# Substitutions in a minibinder against a PEP-utilising enzyme mobile domain

The target is a PEP-utilising enzyme mobile domain-containing protein from a Dehalococcoidia bacterium.

Target sequence: MGQVAEPTEPKLEGDVASDKVLQGIGASRGVATGRARVILDLSEAANFHQGEILVCMMTVPPWTILFPKAEAVVTDTGSVLSNASIASREYGIPCVAATRNGTSLIKDDMLITVDGIEGTVTIED

Starting binder: ETYWEKQKRRTTAVDAMSPAEQAEFWRQAVELSREAMRQFASLYRNGGPETEAELSARIDREFAAFADAYIAEVRRRNN

Here is the predicted structure of the unmutated complex.
Amino acid sequence: MGQVAEPTEPKLEGDVASDKVLQGIGASRGVATGRARVILDLSEAANFHQGEILVCMMTVPPWTILFPKAEAVVTDTGSVLSNASIASREYGIPCVAATRNGTSLIKDDMLITVDGIEGTVTIED
Amino acid sequence: ETYWEKQKRRTTAVDAMSPAEQAEFWRQAVELSREAMRQFASLYRNGGPETEAELSARIDREFAAFADAYIAEVRRRNN
């Protein structure tokens, strides 16, 4: 049962989620924990380092040059057929898409766990 | 060589460049990415002669060509 007991509505990320769990779509299977890097445009790409988790709004093909460095990918929008979702599956890295506001809720250097099986992103610290 | 292996090579080569060379790479890459976003937005709104898959493949090829040419030029200058 996913019902929230509170009458005042929280965000749309899910009724049973804690204040540290974001819900999305599991777009590429796997689980990874790492430090988040929020990249809103490729002009910020130099800030993205090997082993970090890429958090962005969406991707188009030029963005996939970052994927070899990514432990996981998290996007605000998209479906299982979006560019980020398809590329993540091709590269074998976990991906959660359609979190809606992951780039707003997740901040640089947060330790997060991306679960591409369950479609969740958990803020660990 | 697979697509993934080619992309790893490009990423490694860019990471090995000087900060100034990386900044210029990303400046040009951002323009290509923004143009790509505009082309996808136009496709979704208006349709087009290309399918989504054809547009994606063409944009992939164009970016790969840019990246490879940039890497080659940086290597030439540093000889």
């Amino acid at each position: 049962m996913g019902q929230v007991a509170e009458p005042t509505e929280p965000k749309l990320e899910g009724d049973v989620a804690s204040d540290k769990v974001l819900q999305g779509i599991g777009a590429s299977r796997g689980v990874a924990t790492g430090r988040a890097r929020v990249i809103l445009d490729l002009s910020e790409a130099a800030n993205f380092h090997q082993g970090e988790i890429l958090v962005c709004m969406m991707t188009v093909p030029p963005w996939t040059i970052l994927f070899p460095k990514a432990e996981a990918v998290v996007t605000d929008t998209g479906s299982v057929l979006s560019n980020a979702s398809i590329a993540s599956r091709e590269y074998g890295i976990p991906c959660v898409a359609a979190t809606r506001n992951g780039t707003s809720l997740i901040k640089d250097d947060m330790l997060i766990t991306v679960d591409g099986i369950e479609g969740t992103v958990t803020i660990e610290d | 060589e697979t697509y993934w292996e080619k992309q790893k090579r490009r990423t490694t080569a860019v990471d090995a460049m000087s900060p100034a060379e990386q900044a210029e790479f990303w400046r040009q890459a951002v323009e290509l990415s923004r143009e790509a976003m505009r082309q996808f937005a136009s496709l979704y709104r208006n349709g087009g002669p290309e399918t989504e898959a054809e547009l994606s493949a063409r944009i992939d090829r164009e970016f790969a060509a840019f990246a490879d040419a940039y890497i080659a030029e940086v290597r030439r200058r540093n000889n």

All structures and effects described here are computed predictions, and none has been checked by experiment.

## Candidate 1

F25W enlarges a helix 2 ring resting on target I65, and I59L reshapes a helix 3 side chain against target P61 and P62. Relative to the starting sequence, the pair is predicted to make a far poorer binder. W25 still meets I65, but L59 loses P62, as does binder A36. Fit around the prolines may depend on shape as well as hydrophobicity. The start remains the parent sequence.

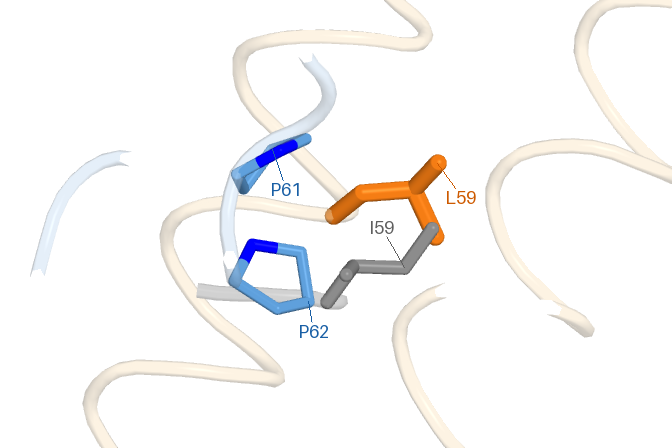
I59L beside target P61 and P62, with the old side chain gray, the new one orange and target residues blue. Each close-up shows one of several predicted models, with close polar atoms joined by dashes; the text counts only contacts that most of the models share.

## Candidate 2

A36S and F40L in helix 2 and F63H in helix 3 alter residues that together cover target V60, P61, P62 and I65. For this variant, predicted binding deteriorates sharply. No reliable pose emerges, though serine and histidine plausibly suit this nonpolar patch poorly.

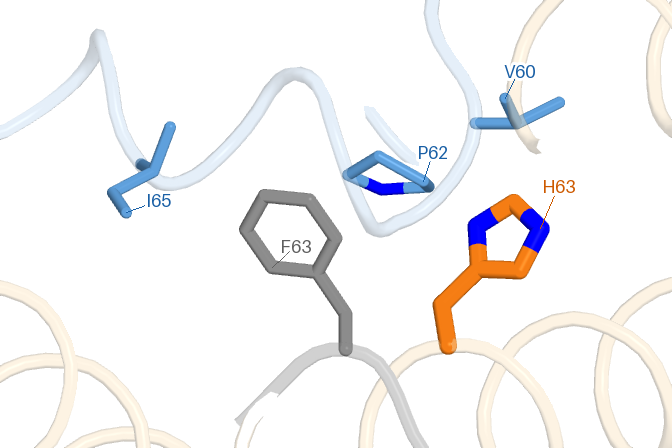
F63H with target V60, P62 and I65.

## Candidate 3

W26H shrinks a helix 2 ring lying on target A45, A46, I65 and L66. S33V removes a hydrogen bond to target W63, and F63M replaces a ring on target P62 and I65. The complex is modelled to bind far less tightly than with the parent sequence. Its geometry is uncertain, but giving up two large hydrophobic rings may cost too much packing.

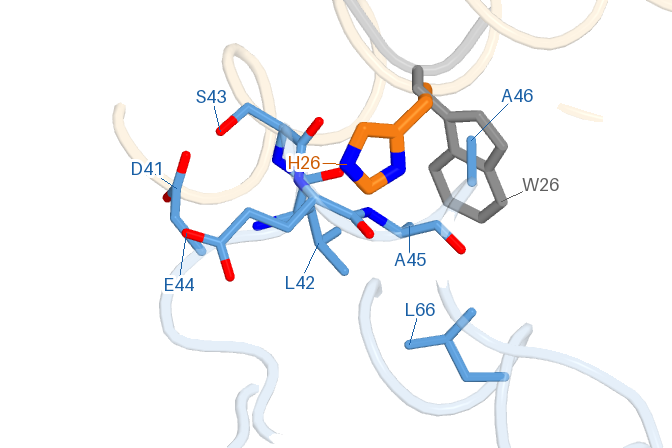
W26H overlaid on the parent pose, near target L42, A45, A46 and L66.

## Candidate 4

K8R changes a helix 1 contact with target P68, R34P removes a salt bridge to target D41, and S56Q lengthens a helix 3 residue grazing target P61. Introduced together, they are predicted to impair binding severely. The binder cannot be placed reliably, possibly because proline distorts helix 2.

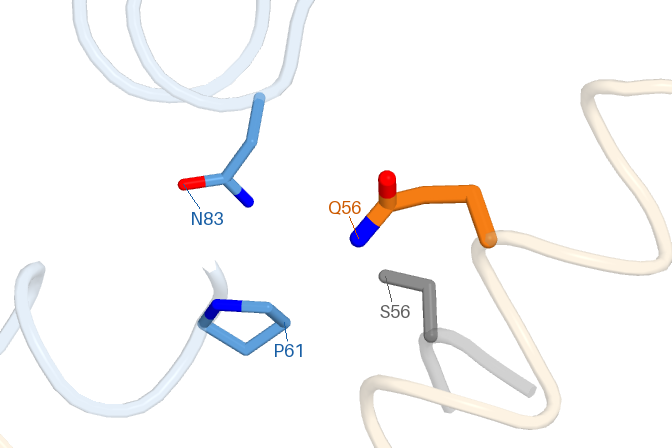
S56Q overlaid on the parent pose, near target P61 and N83.

## Candidate 5

W26A strips the indole from target A45, A46, I65 and L66, while A36I adds bulk against target V60 and P62. Compared with the parent sequence, the result is a poorer predicted binder. I36 keeps both neighbours, but A26 has no lasting contact, and binder Q7 loses its hydrogen bond to target T64. A few new contacts elsewhere apparently cannot make up for these losses.

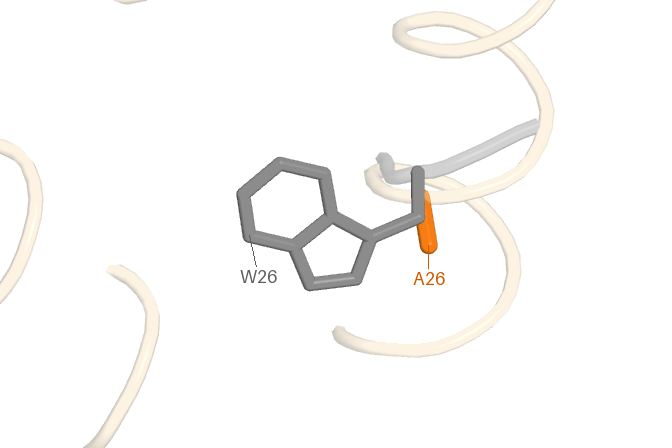
W26A, with the parent binder overlaid on the variant's pose.

## Candidate 6

In helix 1, W4F shrinks a ring on target Y91, and Q7Y replaces an amide hydrogen-bonded to target T64. F25T takes a ring off target I65. Binding of this variant is expected to deteriorate greatly. Without a dependable pose, contacts cannot show which substitution is responsible.

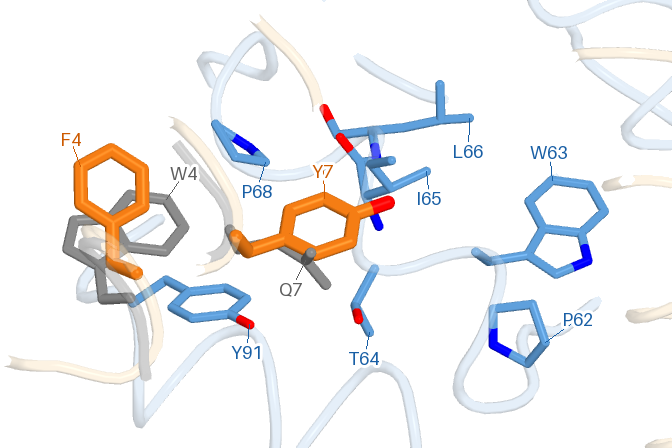
Q7Y and W4F overlaid on the parent pose, near target T64, I65, P68 and Y91.

## Candidate 7

F25V trims a contact with target I65, and S33L enlarges a serine tucked against target L42, P62 and W63. The computed complex binds much less tightly than that of the parent sequence. The binder docks differently, with V25 on target L81 and L33 on target I86 and A87. Leucine may be too large for the original site, or the lost ring may have helped hold the pose.

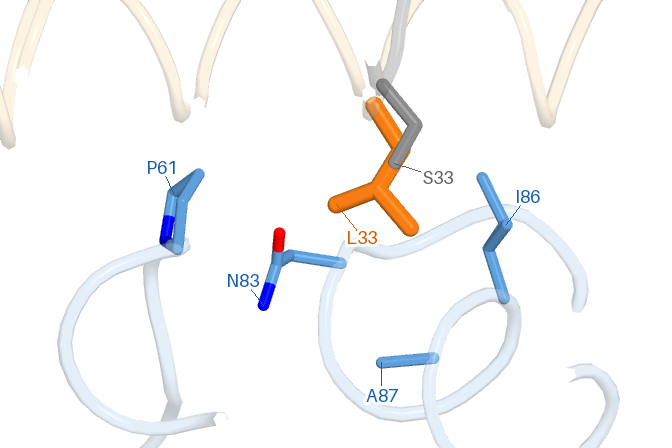
S33L near target P61, N83, I86 and A87, with the parent binder overlaid on the variant's pose.

## Candidate 8

W4F, K8V and F63V shorten side chains that touch target Y91, P68 and the P62/I65 pair, respectively. In this binder, they are predicted to impair binding heavily. All three keep their partners, so the contacts explain little, although smaller side chains may bury less surface.

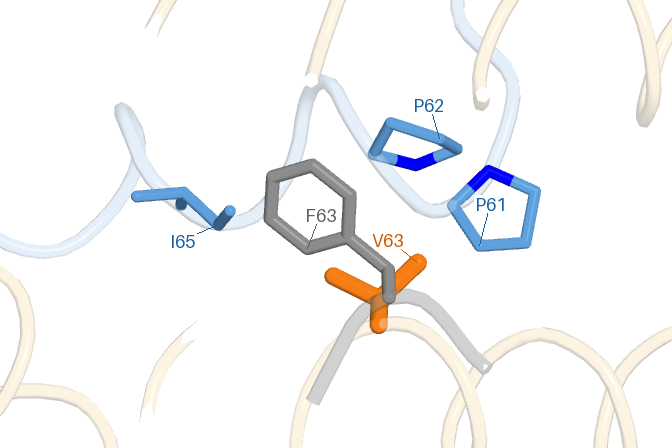
F63V with target P61, P62 and I65.

## Candidate 9

T11I replaces a helix 1 threonine that hydrogen-bonds to the backbone of target I65 and touches P68 and K69. S56D adds a charge at the edge of target P61. Relative to the parent sequence, they make a better predicted binder.

I11 gives up the hydrogen bond but packs against I65, P68 and K69, while D56 settles on P61 and hydrogen-bonds to target N83. Either the nonpolar packing or the new polar contact could account for the gain. This candidate becomes the parent sequence.

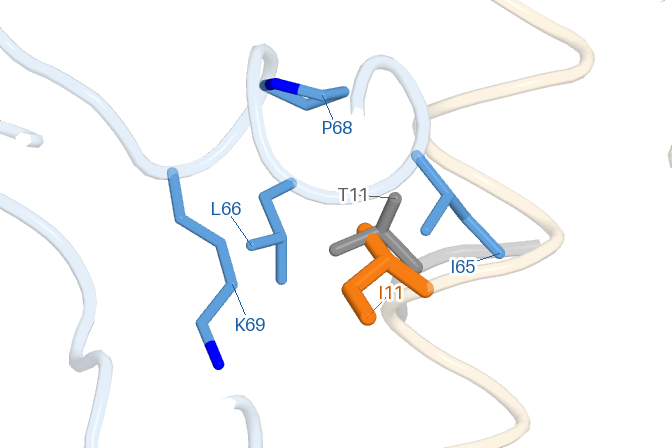
T11I with target I65, L66, P68 and K69.

## Candidate 10

K8Y and M37Y put rings at positions touching target P68 and V60, while W26V removes the indole from target L42, A45, I65 and L66. Modelled binding deteriorates steeply. No trustworthy pose is found, but the result fits candidate 5 in suggesting that binder position 26 needs a broad side chain.

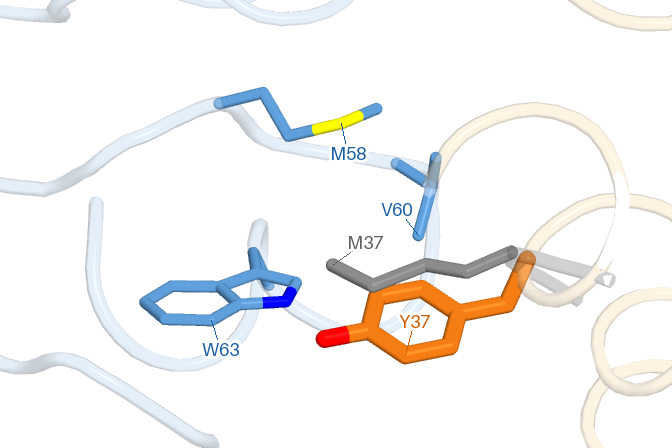
M37Y with target M58, V60 and W63.

## Candidate 11

R10L replaces a helix 1 arginine lying along target I65, and A36D changes an alanine touching target V60. This complex is predicted to bind far more loosely than that of the parent sequence. Its arrangement is unresolved. One plausible cost is stripping water from a carboxylate beside nonpolar V60.

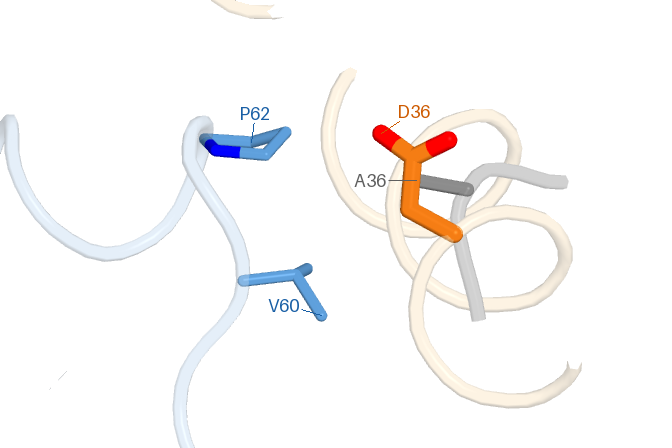
A36D with target V60 and P62.

## Candidate 12

D56S reverts the aspartate contacting target P61 and N83, and F63P removes the ring on target P62 and I65. Together they greatly impair predicted binding. The binder has no well-defined placement. Proline lacks the backbone NH that a helix uses, so it may disrupt helix 3 as well as forfeit packing.

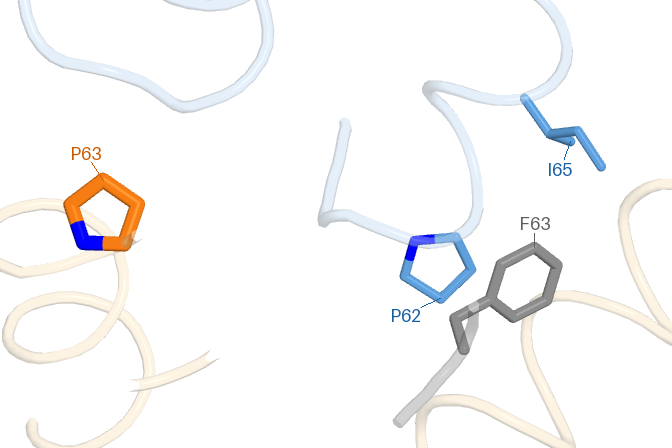
F63P overlaid on the parent pose, near target P62 and I65.

## Candidate 13

I11E charges a position packed against target I65, P68 and K69, and A36Y enlarges the alanine on target V60. Against the parent sequence, this is a much poorer binder in the prediction. Y36 reaches V60 and P62, but E11 loses K69, and the salt bridge from binder D15 to that lysine disappears. Glutamate may unsettle the seating of helix 1, though the tyrosine could also contribute.

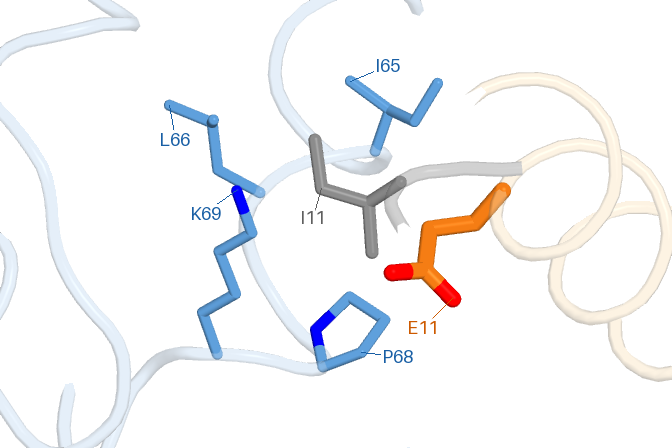
I11E with target I65, L66, P68 and K69.

## Candidate 14

Along helix 2, Q28K changes a residue with no stable target contact, R34H replaces the arginine paired with target D41, and F40Y adds a hydroxyl to the ring on target V60. For this variant, predicted binding improves.

H34 hydrogen-bonds to D41, Y40 covers both V60 and P61, and K28 stays off the interface. Binder S33 loses its hydrogen bond to target W63. Wider ring coverage may help, but no substitution is isolated. All three enter the parent sequence.

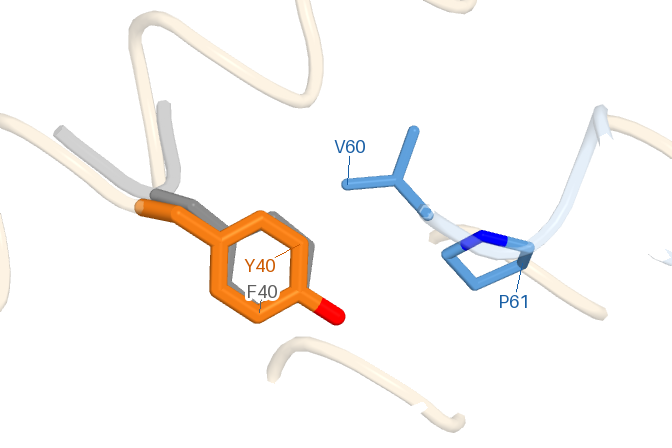
F40Y with target V60 and P61.

## Candidate 15

V30A shortens a helix 2 residue on target L42 and S43, and S33V, one turn along, replaces the serine on target P62. The complex is computed to bind more tightly than with the parent sequence.

A30 keeps both contacts, V33 spans L42 and P62, and binder W4 gains target T64, F67 and A87. With the serine's hydrogen bond already gone, valine may add packing at little cost while alanine makes room. S33V also appears in candidate 3, so its context probably matters. Both substitutions are carried forward.

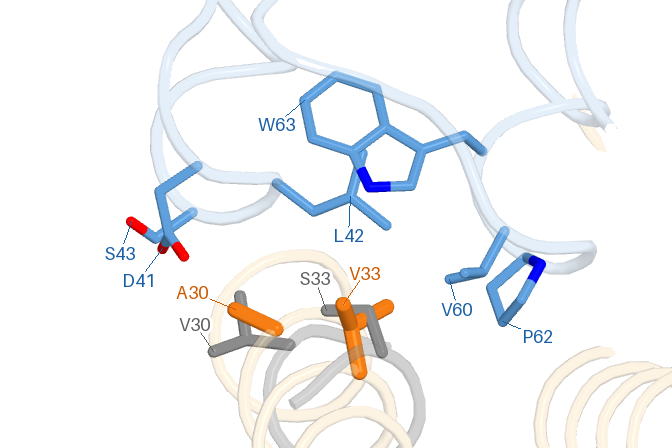
S33V and V30A near target L42, S43, P62 and W63.

## Candidate 16

D15N neutralises the helix 1 partner of target K69, F25H makes the ring on target I65 more polar, and A30L adds bulk against target L42 and S43. Once introduced, they are expected to impair binding severely. No convincing pose results, leaving lost charge pairing, weaker packing and crowding all possible.

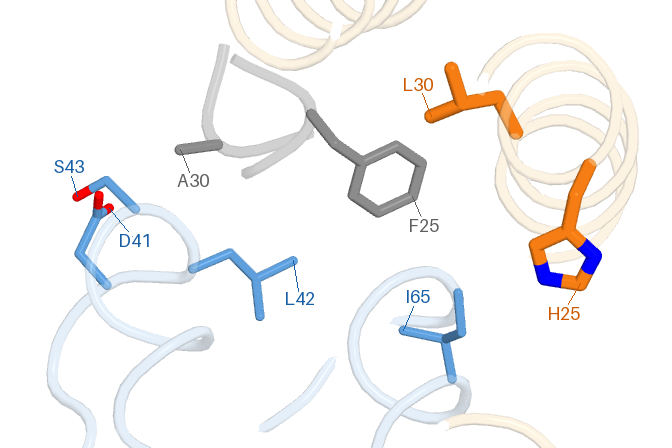
A30L and F25H overlaid on the parent pose, near target L42, S43 and I65.

## Candidate 17

Q7L removes a hydrogen bond to target T64, and I11D charges the position on target I65, P68 and K69. W26Y narrows the ring spanning target L42, S43, A45, A46, I65 and L66. Relative to the parent sequence, they make a far poorer predicted binder.

D11 forms a salt bridge with K69, but all three positions lose I65, and Y26 also loses L42. The charge pair seemingly cannot repay the lost hydrophobic packing.

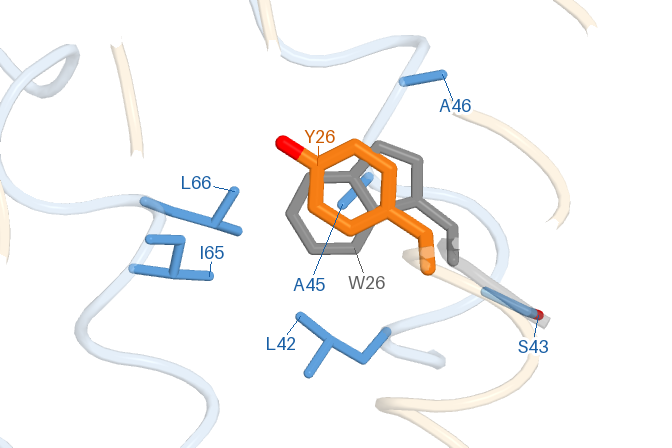
W26Y with target L42, S43, A45, A46, I65 and L66.

## Candidate 18

I11E again replaces the isoleucine on target I65, P68 and K69. H34Q changes the hydrogen-bond partner of target D41, and D60L alters a helix 3 contact with target P61. Predicted binding deteriorates drastically.

E11 pairs with K69 but loses P68, Q34 only brushes D41, and L60 stays on P61. Every candidate with an acid at position 11 fares badly, suggesting a nonpolar preference, although each carries other substitutions.

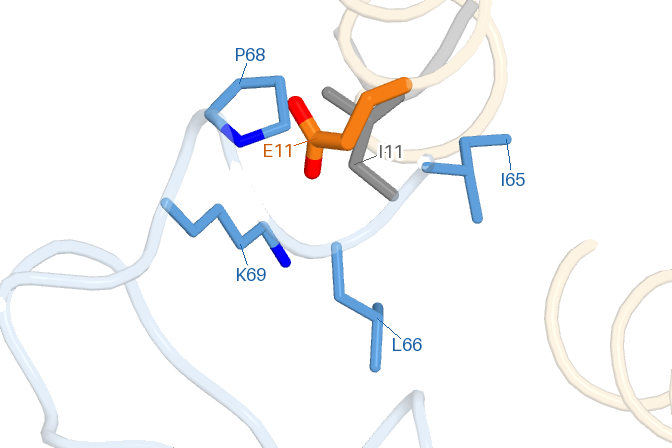
I11E beside target I65, L66, P68 and K69.

## Candidate 19

W4F shrinks the ring on target T64, F67, A87, E90 and Y91, and Q7N shortens the amide hydrogen-bonded to T64. The complex is predicted to bind about as tightly as that of the parent sequence, which is retained.

F4 touches only target P68 and Y91, while N7 hydrogen-bonds to Y91 and to both the backbone and side chain of T64. These bonds may offset the reduced aromatic packing.

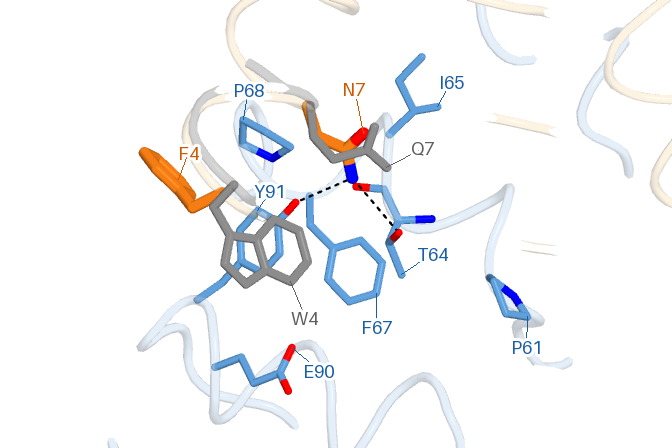
Q7N and W4F near target T64, F67, P68, E90 and Y91.

## What the predictions favor

The best design is candidate 15, which carries T11I, Q28K, V30A, S33V, R34H, F40Y and S56D. Its interface is modelled with confidence, and it is predicted to bind far better than the start.

Final binder: ETYWEKQKRRITAVDAMSPAEQAEFWRKAAELVHEAMRQYASLYRNGGPETEAELDARIDREFAAFADAYIAEVRRRNN

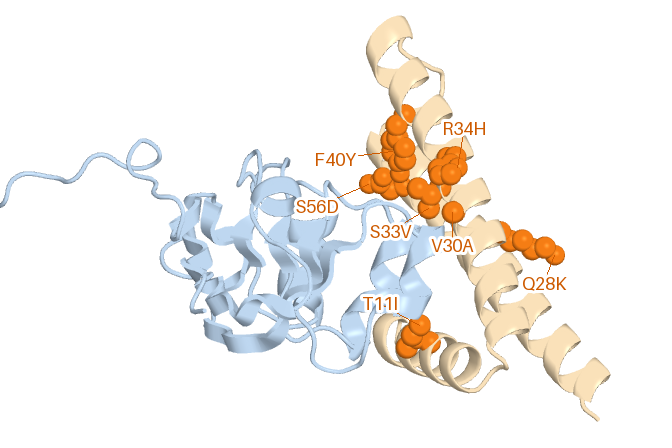
The final complex, with the target pale blue, the binder pale orange and side chains that differ from the start as orange spheres.

The predictions favor close nonpolar coverage of the target's V60 to P68 stretch and neighbouring L42. Binder I11, F25, W26 and F63 surround target I65, with W26 also reaching L42, A45, A46 and L66. Compact A30 and V33 suit the surface around target L42, while binder M37, Y40 and I59 cover target V60 and P62.

Polar partners are favored around this core: binder D15 for target K69, H34 for target D41, and an amide at position 7 for target T64. Binder D56 sits against target P61, though its hydrogen bond to N83 is absent from the final model. Binder position 4 suits tryptophan, with phenylalanine tolerated alongside N7.

Because substitutions always come in groups here, single-position preferences remain inferences. The predictions argue against shrinking binder W26 or F63, replacing F25, placing acids at positions 11 or 36, using leucine at 30 or 33, and putting proline within a helix.